Side-chain substitutions in a nanobody against prefoldin subunit 4

The target is prefoldin subunit 4 from Dikarya: MLSKRMLSREEEAQIGEEKEKEKEDLEEISAELELADEDDKVPYRIGDSFFSLPVSEVQELLSSSVERINGNVESLGEKLSGLRDEMRELKAALYGRFGRSINLEA

The starting nanobody, numbered sequentially along its chain: EVQLVESGGGLVQPGGSLRLSCVGSGRTFPFYNIGWYRQAPGQEPEFLARITIVGTITYADSVKGRFTISRDLAKSTVYLQMDYLKPEDTAVYYCNAAMRRRGNEAWGQGTQVTVSS

The two are predicted to dock like this:
């Protein structure tokens, strides 16, 4: 019989604060990128690597991440698993869509 | 909040070289424009070099050709390579992280560089 570990109130509050900070950071980055040309390349971390991507594509990736944070009303564990799967798919799509234009700085 | 820590300062003879490091923290650090400044006692701060988020580099005329700014994103670090150092380069060196938006600015605590015989 598997027992589930319940988070303490302190742990839940800390996780909530971390998610709000992450959202604030992503929104801050998006606002800064509004001042750059859409075709300029900026570094973006995917997994353990940095990719040089157009500002417009980074904005789409940031928007997707914010939406996932906003829509997470379930277990954080389930959302983290979904983020890993989505990152894998996005990484594959980015290689397929921008392989020749992606600058691998890492 | 971005936090910055400079290192690499010290005592060096005229004509020598030093490499300063500015290590940044936080997931937003790669999206800051990073600059180097210096301040000698009793003087106003002097801009030296900047690298933007898209990689555009600017140098002050006073150091162009002697100083080189670079970054290593994997290490969250921006460097200032200083060659052919002169006694007038003696100062506290600061790194600065800024976004174009006002109010998003951070400074390190500084690292002392002393060029003396």
């Amino acid at each position: 019989m598997l027992s589930k570990r319940m988070l303490s109130r302190e742990e839940e509050a800390q996780i909530g604060e971390e998610k709000e900070k992450e959202k604030e950071d992503l929104e801050e980055i998006s606002a800064e990128l509004e001042l750059a040309d859409e075709d300029d390349k900026v570094p973006y971390r995917i997994g353990d690597s940095f990719f040089s991507l157009p500002v417009s594509e980074v904005q789409e990736l940031l928007s997707s991440s914010v939406e996932r944070i906003n829509g997470n009303v379930e277990s954080l564990g389930e959302k983290l698993s979904g983020l890993r799967d989505e990152m894998r798919e996005l990484k594959a799509a980015l290689y397929g869509r921008f392989g020749r234009s992606i600058n691998l700085e890492a | 909040e971005v936090q910055l820590v400079e290192s690499g300062g010290g005592l060096v003879q005229p004509g020598g070289s030093l490499r300063l490091s500015c290590v940044g923290s936080g997931r937003t650090f790669p999206f800051y424009n990073i600059g180097w400044y210096r301040q000698a006692p009793g003087q106003e701060p002097e801009f030296l070099a900047r690298i933007t988020i898209v990689g555009t580099i600017t140098y002050a005329d006073s150091v162009k050709g002697r100083f080189t700014i670079s970054r290593d994103l994997a290490k969250s670090t921006v460097y200032l390579q200083m060659d052919y150092l002169k006694p007038e380069d003696t100062a506290v060196y600061y790194c600065n992280a800024a976004m174009r938006r006002r109010g998003n600015e951070a400074w390190g605590q500084g690292t002392q560089v002393t060029v003396s015989s």

All structures and binding outcomes here come from computation, and none has been measured.

The first candidate is F31H+R101K. In the binder's CDR1, Phe31 rests against the target's Ile29, while Arg101 in CDR3 lies against the target's Ala31. Together, the changes are predicted to decrease affinity greatly. The complex cannot be modelled reliably. Polar histidine may suit Ile29 poorly, but the two effects are not separated.

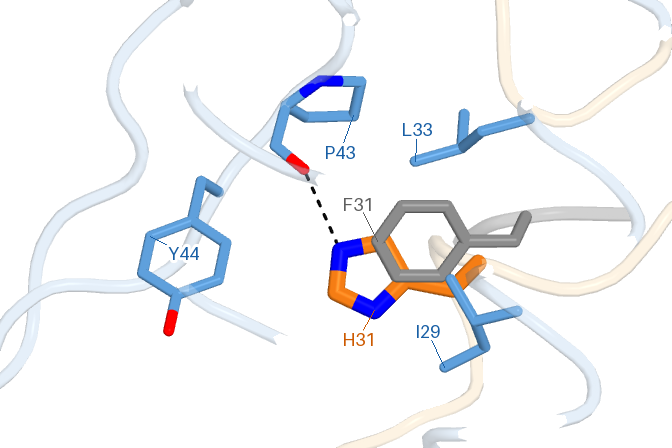
F31H near the target's Ile29, Leu33, Pro43 and Tyr44, with the old side chain gray, the new one orange and target residues blue. Dashes in these pictures mark polar contacts in a single prediction; the description keeps to bonds found in a majority of the models.

R100T alters a CDR3 arginine that hydrogen-bonds through its backbone to the target's Glu32, and both touches the target's Leu35 and bonds to its backbone. The sequence containing R100T is predicted to bind more loosely. Its placement is uncertain, and threonine may be too short to reach the Leu35 backbone.

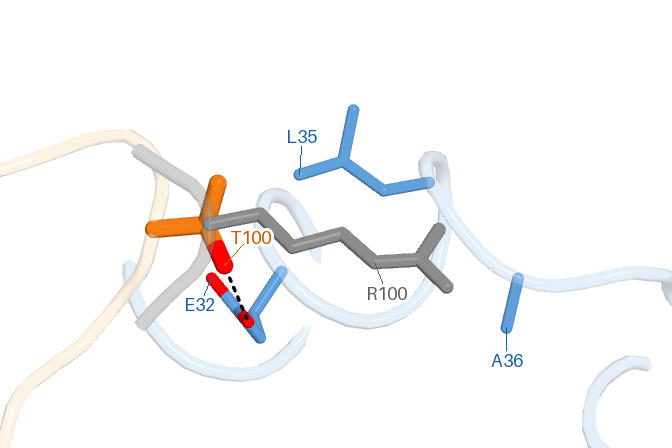
R100T beside the target's Glu32, Leu35 and Ala36.

Next, R101K alone replaces the arginine lying against the target's Ala31. There is reason to expect weaker binding. No dependable pose emerges to explain why. The loss is smaller than in the first candidate, suggesting that F31H added harm there.

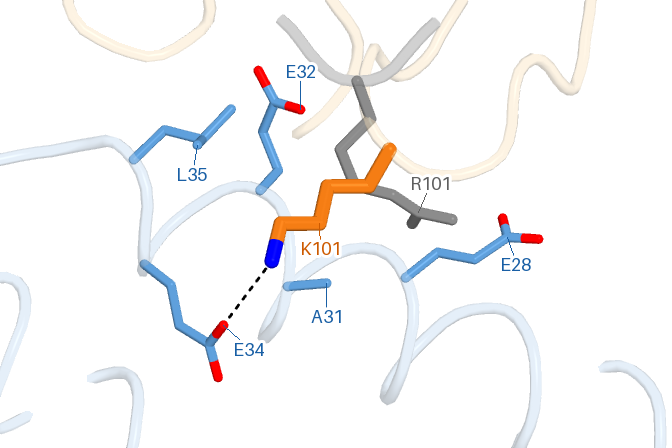
R101K with the target's Glu28, Ala31, Glu32, Glu34 and Leu35.

Y32I replaces a CDR1 tyrosine that only grazes the target's Glu28. Predicted affinity following Y32I turns out lower, with no settled binding position. So faint a contact does not explain the loss; the ring may support the binder's own loops.

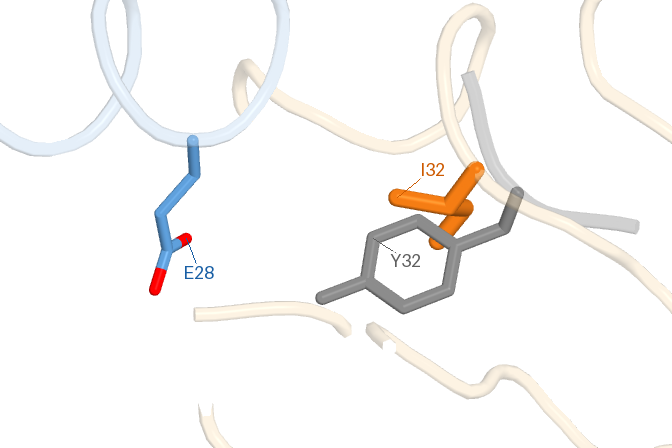
Y32I near the target's Glu28.

P30M+V54D+N104Y changes all three loops. Pro30 in CDR1 touches the target's Phe50, Val54 in CDR2 touches its Asp40, and Asn104 in CDR3 hydrogen-bonds to its Glu28. These changes sharply decrease modelled affinity and leave the pose unresolved. An aspartate beside Asp40 could be repelled, although no single substitution can be blamed.

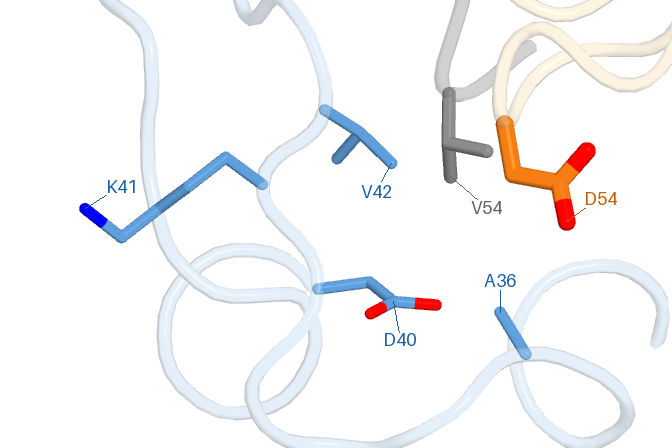
V54D near the target's Ala36, Asp40, Lys41 and Val42.

N104K changes only the asparagine bonded to the target's Glu28. This sequence is predicted to bind more tightly and becomes the running best. Lys104 lies along Glu28 and forms a salt bridge with it, so charge pairing probably accounts for the gain. Nearby, the binder's Asn33 now bonds to Glu32 and its Arg101 reaches Glu34 and Leu35, while its Arg100 loses the bond to the Leu35 backbone.

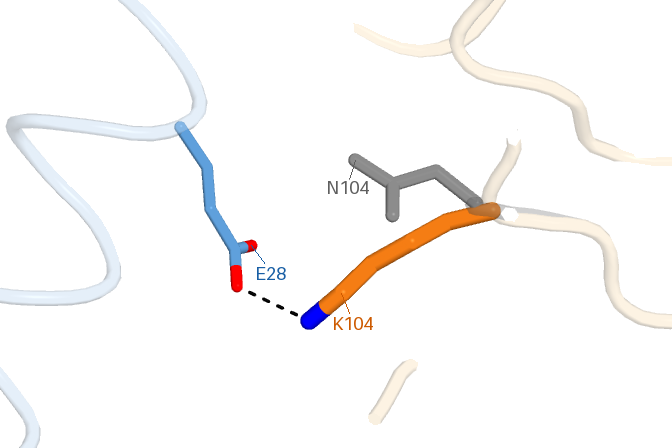
N104K beside the target's Glu28.

The next candidate is I53V+R100T+R101K. Ile53 in CDR2 now only brushes the target around Leu33 and Val42. Both arginines touch the target's Leu35 and bond through their backbones to its Glu32, and Arg101 also meets Ala31 and pairs with Glu34. We can expect stronger binding, and all three substitutions join the running best. Val53 settles against Leu33, while Thr100 and Lys101 preserve the arginines' contacts. R100T and R101K were each unfavorable alone, so context appears to matter: with Lys104 present, Arg100 had already lost the bond that threonine might fail to make.

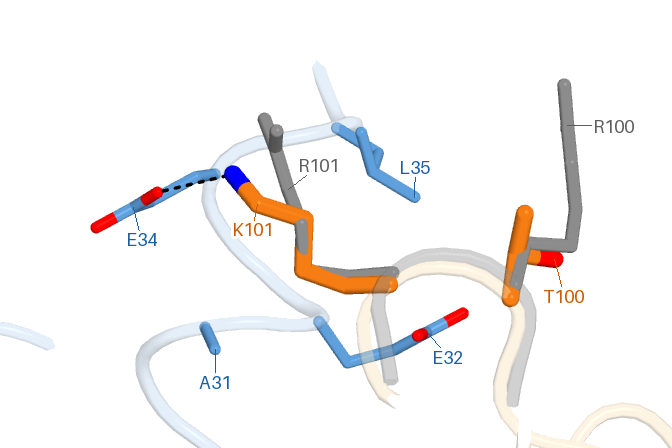
R100T and R101K with the target's Ala31, Glu32, Glu34 and Leu35.

In R27L+N33S+T100L, the original CDR1 residues are Arg27, which touches the target's Glu22 and forms a salt bridge with its Asp25, and Asn33, which bonds to its Glu32. Thr100 contacts the target's Glu32 and Leu35. Computed affinity comes out lower. Leu27 and Ser33 make no lasting contact, and Leu100 keeps only the backbone bond to Glu32. Losing polar partners for the acidic helix is a plausible cause.

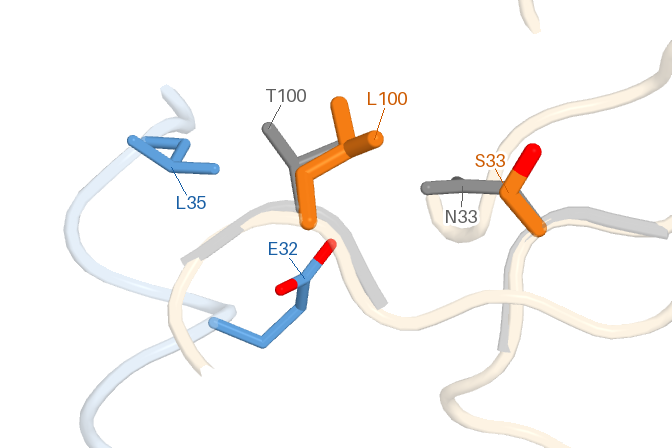
T100L and N33S near the target's Glu32 and Leu35.

F31I+V54T+M99F replaces Phe31, which lies on the target's Ile29, Val54, on its Asp40 and Val42, and Met99 of CDR3, on its Glu28, Ile29 and Glu32. The combination is predicted to cut affinity steeply. No trustworthy arrangement is found. Removing the ring at 31 or stiffening the side chain at 99 could each spoil the fit.

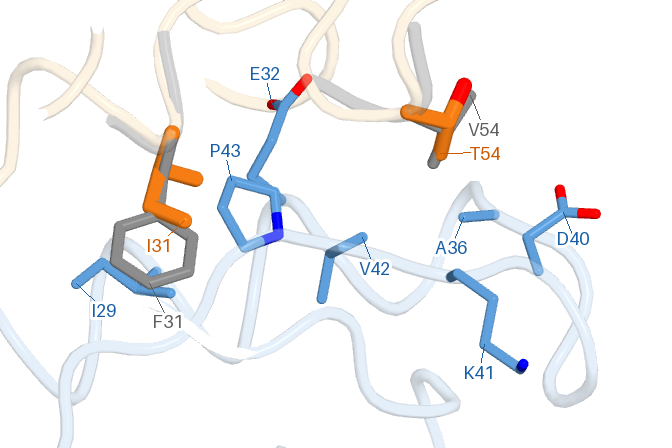
V54T and F31I amid the target's Ile29, Glu32, Ala36, Asp40, Lys41, Val42 and Pro43.

K101D reverses the charge of a lysine that touches the target's Ala31 and Leu35, bonds through its backbone to Glu32 and pairs with Glu34. The resulting sequence is predicted to bind far more loosely. Asp101 hardly reaches Glu32 and Leu35, and the binder's Arg27 lies less closely against Asp25. The neighboring glutamates probably repel the new carboxylate.

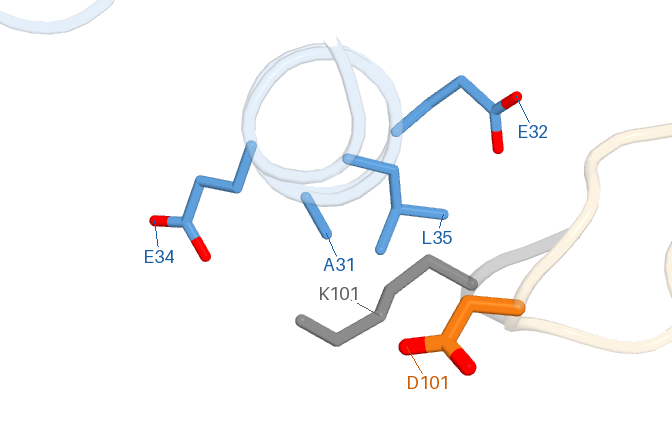
K101D with the target's Ala31, Glu32, Glu34 and Leu35.

R102Y replaces a CDR3 arginine resting on the target's Glu28. There are grounds to expect weaker binding. Tyr102 touches Glu28 and Ala31, the binder's Phe31 gains Val42 and Tyr44, and its Arg27 trades the salt bridge with Asp25 for one with Glu22. The added packing may not repay the loss of positive charge beside an acidic helix.

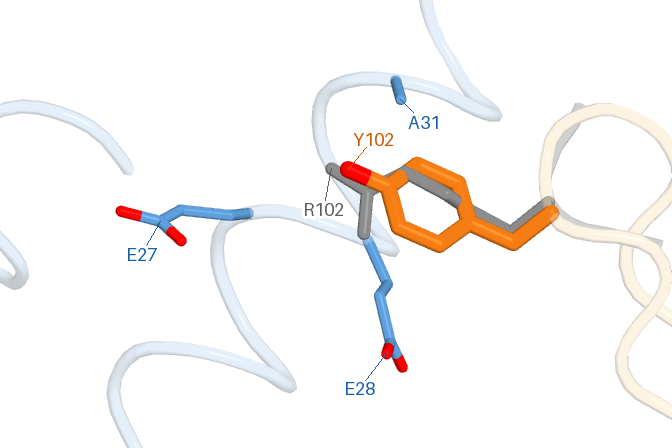
R102Y beside the target's Glu27, Glu28 and Ala31.

V53W+M99V enlarges the valine on the target's Leu33 and shortens the methionine spanning its Glu28, Ile29 and Glu32. Predicted affinity turns out much lower, and the binder cannot be placed with confidence. Tryptophan may crowd the interface, or valine may leave a gap.

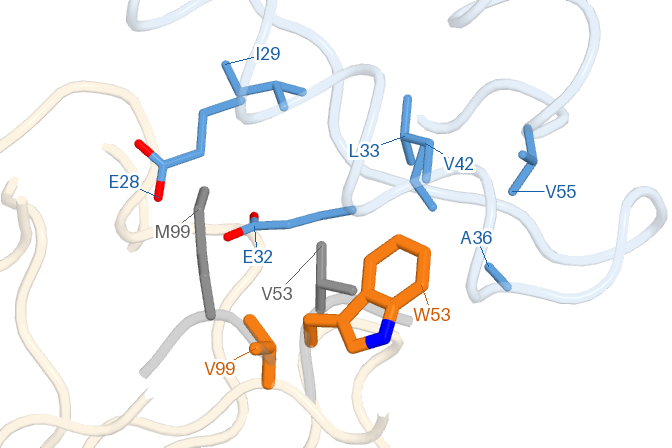
V53W and M99V near the target's Glu28, Ile29, Glu32, Leu33, Ala36, Val42 and Val55.

V54F+K101N changes the valine touching the target's Asp40 and Val42 and the lysine contacting its Ala31, Glu32, Glu34 and Leu35. The pair increases predicted affinity and is carried into the running best. Phe54 extends its packing to Ala36. Asn101 gives up the Glu34 salt bridge but adds a bond to the backbone of Glu32. The binder's Phe31 gains Leu33 and its Arg102 gains Glu32, while its Asn33, Met99 and Thr100 lose contact with Glu32, Ile29 and Leu35, respectively. Broader packing, backbone bonding or both may be responsible.

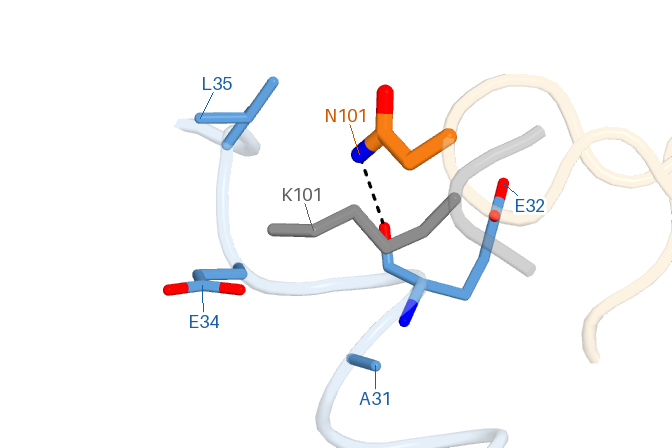
K101N with the target's Ala31, Glu32, Glu34 and Leu35.

R27T+N101S replaces the arginine contacting the target's Glu22 and Asp25 and the asparagine contacting its Glu32 and Leu35. This sequence is expected to bind much more loosely. Thr27 holds no stable contact, whereas Ser101 still bonds to Glu32 and trades Leu35 for Ala31. Among other shifts, the binder's Phe31 leaves Leu33, its Val53 leaves Val42, and its Arg102 loses the bond to Glu32. The missing Asp25 salt bridge is a likely contributor, though it is not tested alone.

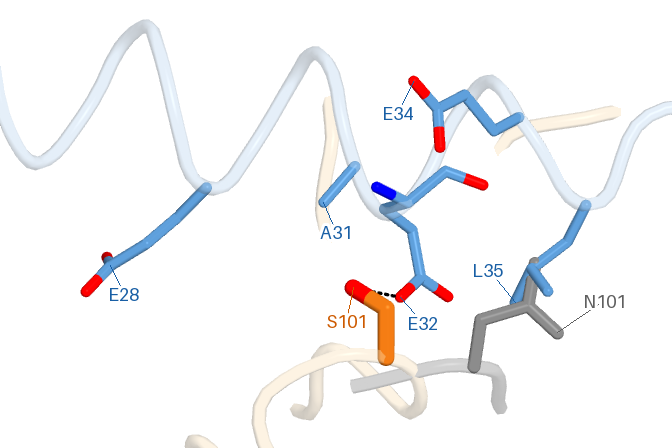
N101S with the target's Glu28, Ala31, Glu32, Glu34 and Leu35.

F31Y adds a hydroxyl to the ring lying on the target's Ile29 and Leu33. There is reason to expect stronger binding, and Tyr31 enters the running best. It keeps both contacts, touches Pro43 and hydrogen-bonds to that residue's backbone. The binder's Pro30 also gains Pro43. Tyrosine probably helps by adding a polar anchor without sacrificing hydrophobic packing.

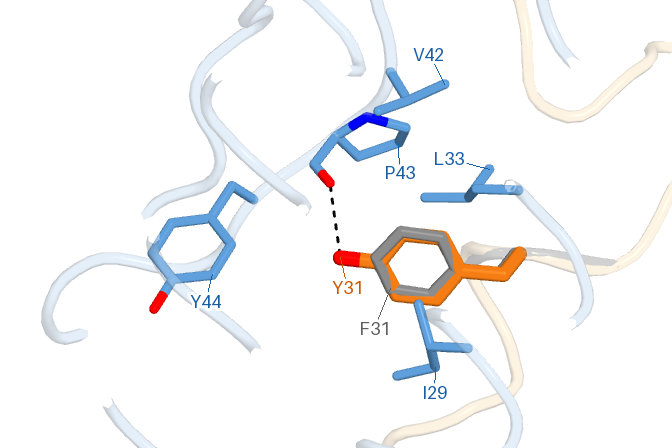
F31Y among the target's Ile29, Leu33, Val42, Pro43 and Tyr44.

Y31V+Y32L removes two CDR1 rings: Tyr31, which contacts the target's Ile29, Leu33 and Pro43, and Tyr32, which skims its Glu28. Modelled affinity falls far lower, and no reliable pose remains. Valine can supply neither the reach nor the hydroxyl of Tyr31, and the earlier Y32I result suggests that losing Tyr32 also costs something.

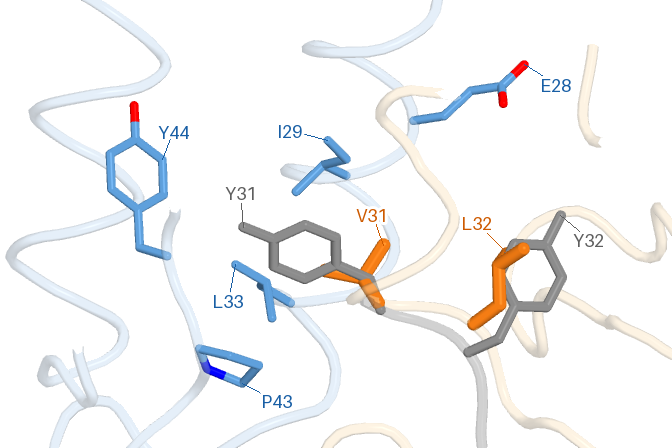
Y31V and Y32L near the target's Glu28, Ile29, Leu33, Pro43 and Tyr44.

The best design overall is the starting nanobody with F31Y+I53V+V54F+R100T+R101N+N104K. Its interface is modelled with confidence, and it is predicted to bind far more tightly than the start.

Its sequence is: EVQLVESGGGLVQPGGSLRLSCVGSGRTFPYYNIGWYRQAPGQEPEFLARITVFGTITYADSVKGRFTISRDLAKSTVYLQMDYLKPEDTAVYYCNAAMTNRGKEAWGQGTQVTVSS

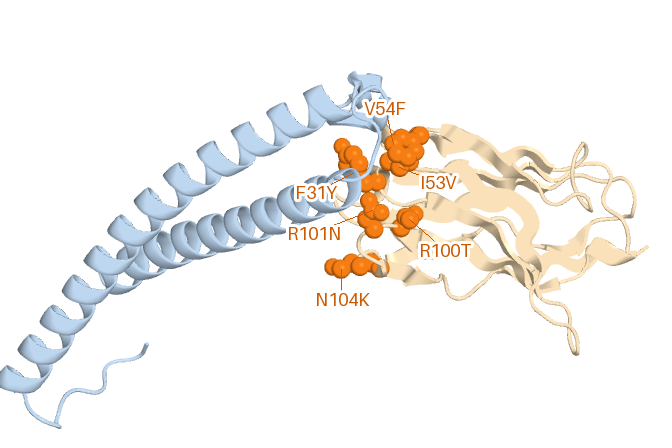
The final complex, with the target pale blue, the binder pale orange and side chains that differ from the start as orange spheres.

Against this target, the predictions favor positive side chains along the acidic helix: Lys104 and Arg102 at the target's Glu28, and probably Arg27 at its Asp25. The target's Glu32 is held by backbone hydrogen bonds from binder positions 100 to 102, where neutral threonine and asparagine serve at 100 and 101 in the final context.

On the neighboring hydrophobic surface, they favor Tyr31, with its ring on the target's Ile29 and Leu33 and a bond to the Pro43 backbone. The binder's Pro30 and framework Leu73 cover the target's Pro43 and Phe50. A small hydrophobic residue at 53, an aromatic one at 54 and flexible Met99 complete the packing, although evidence for these comes only from combined substitutions.

The predictions argue against an acid at binder position 101, and against replacing Arg102 with tyrosine or Tyr32 with an aliphatic residue. Less certainly, they discourage an acid at 54, a bulky ring at 53, and the loss of Arg27, Met99 or the six-membered ring at 31.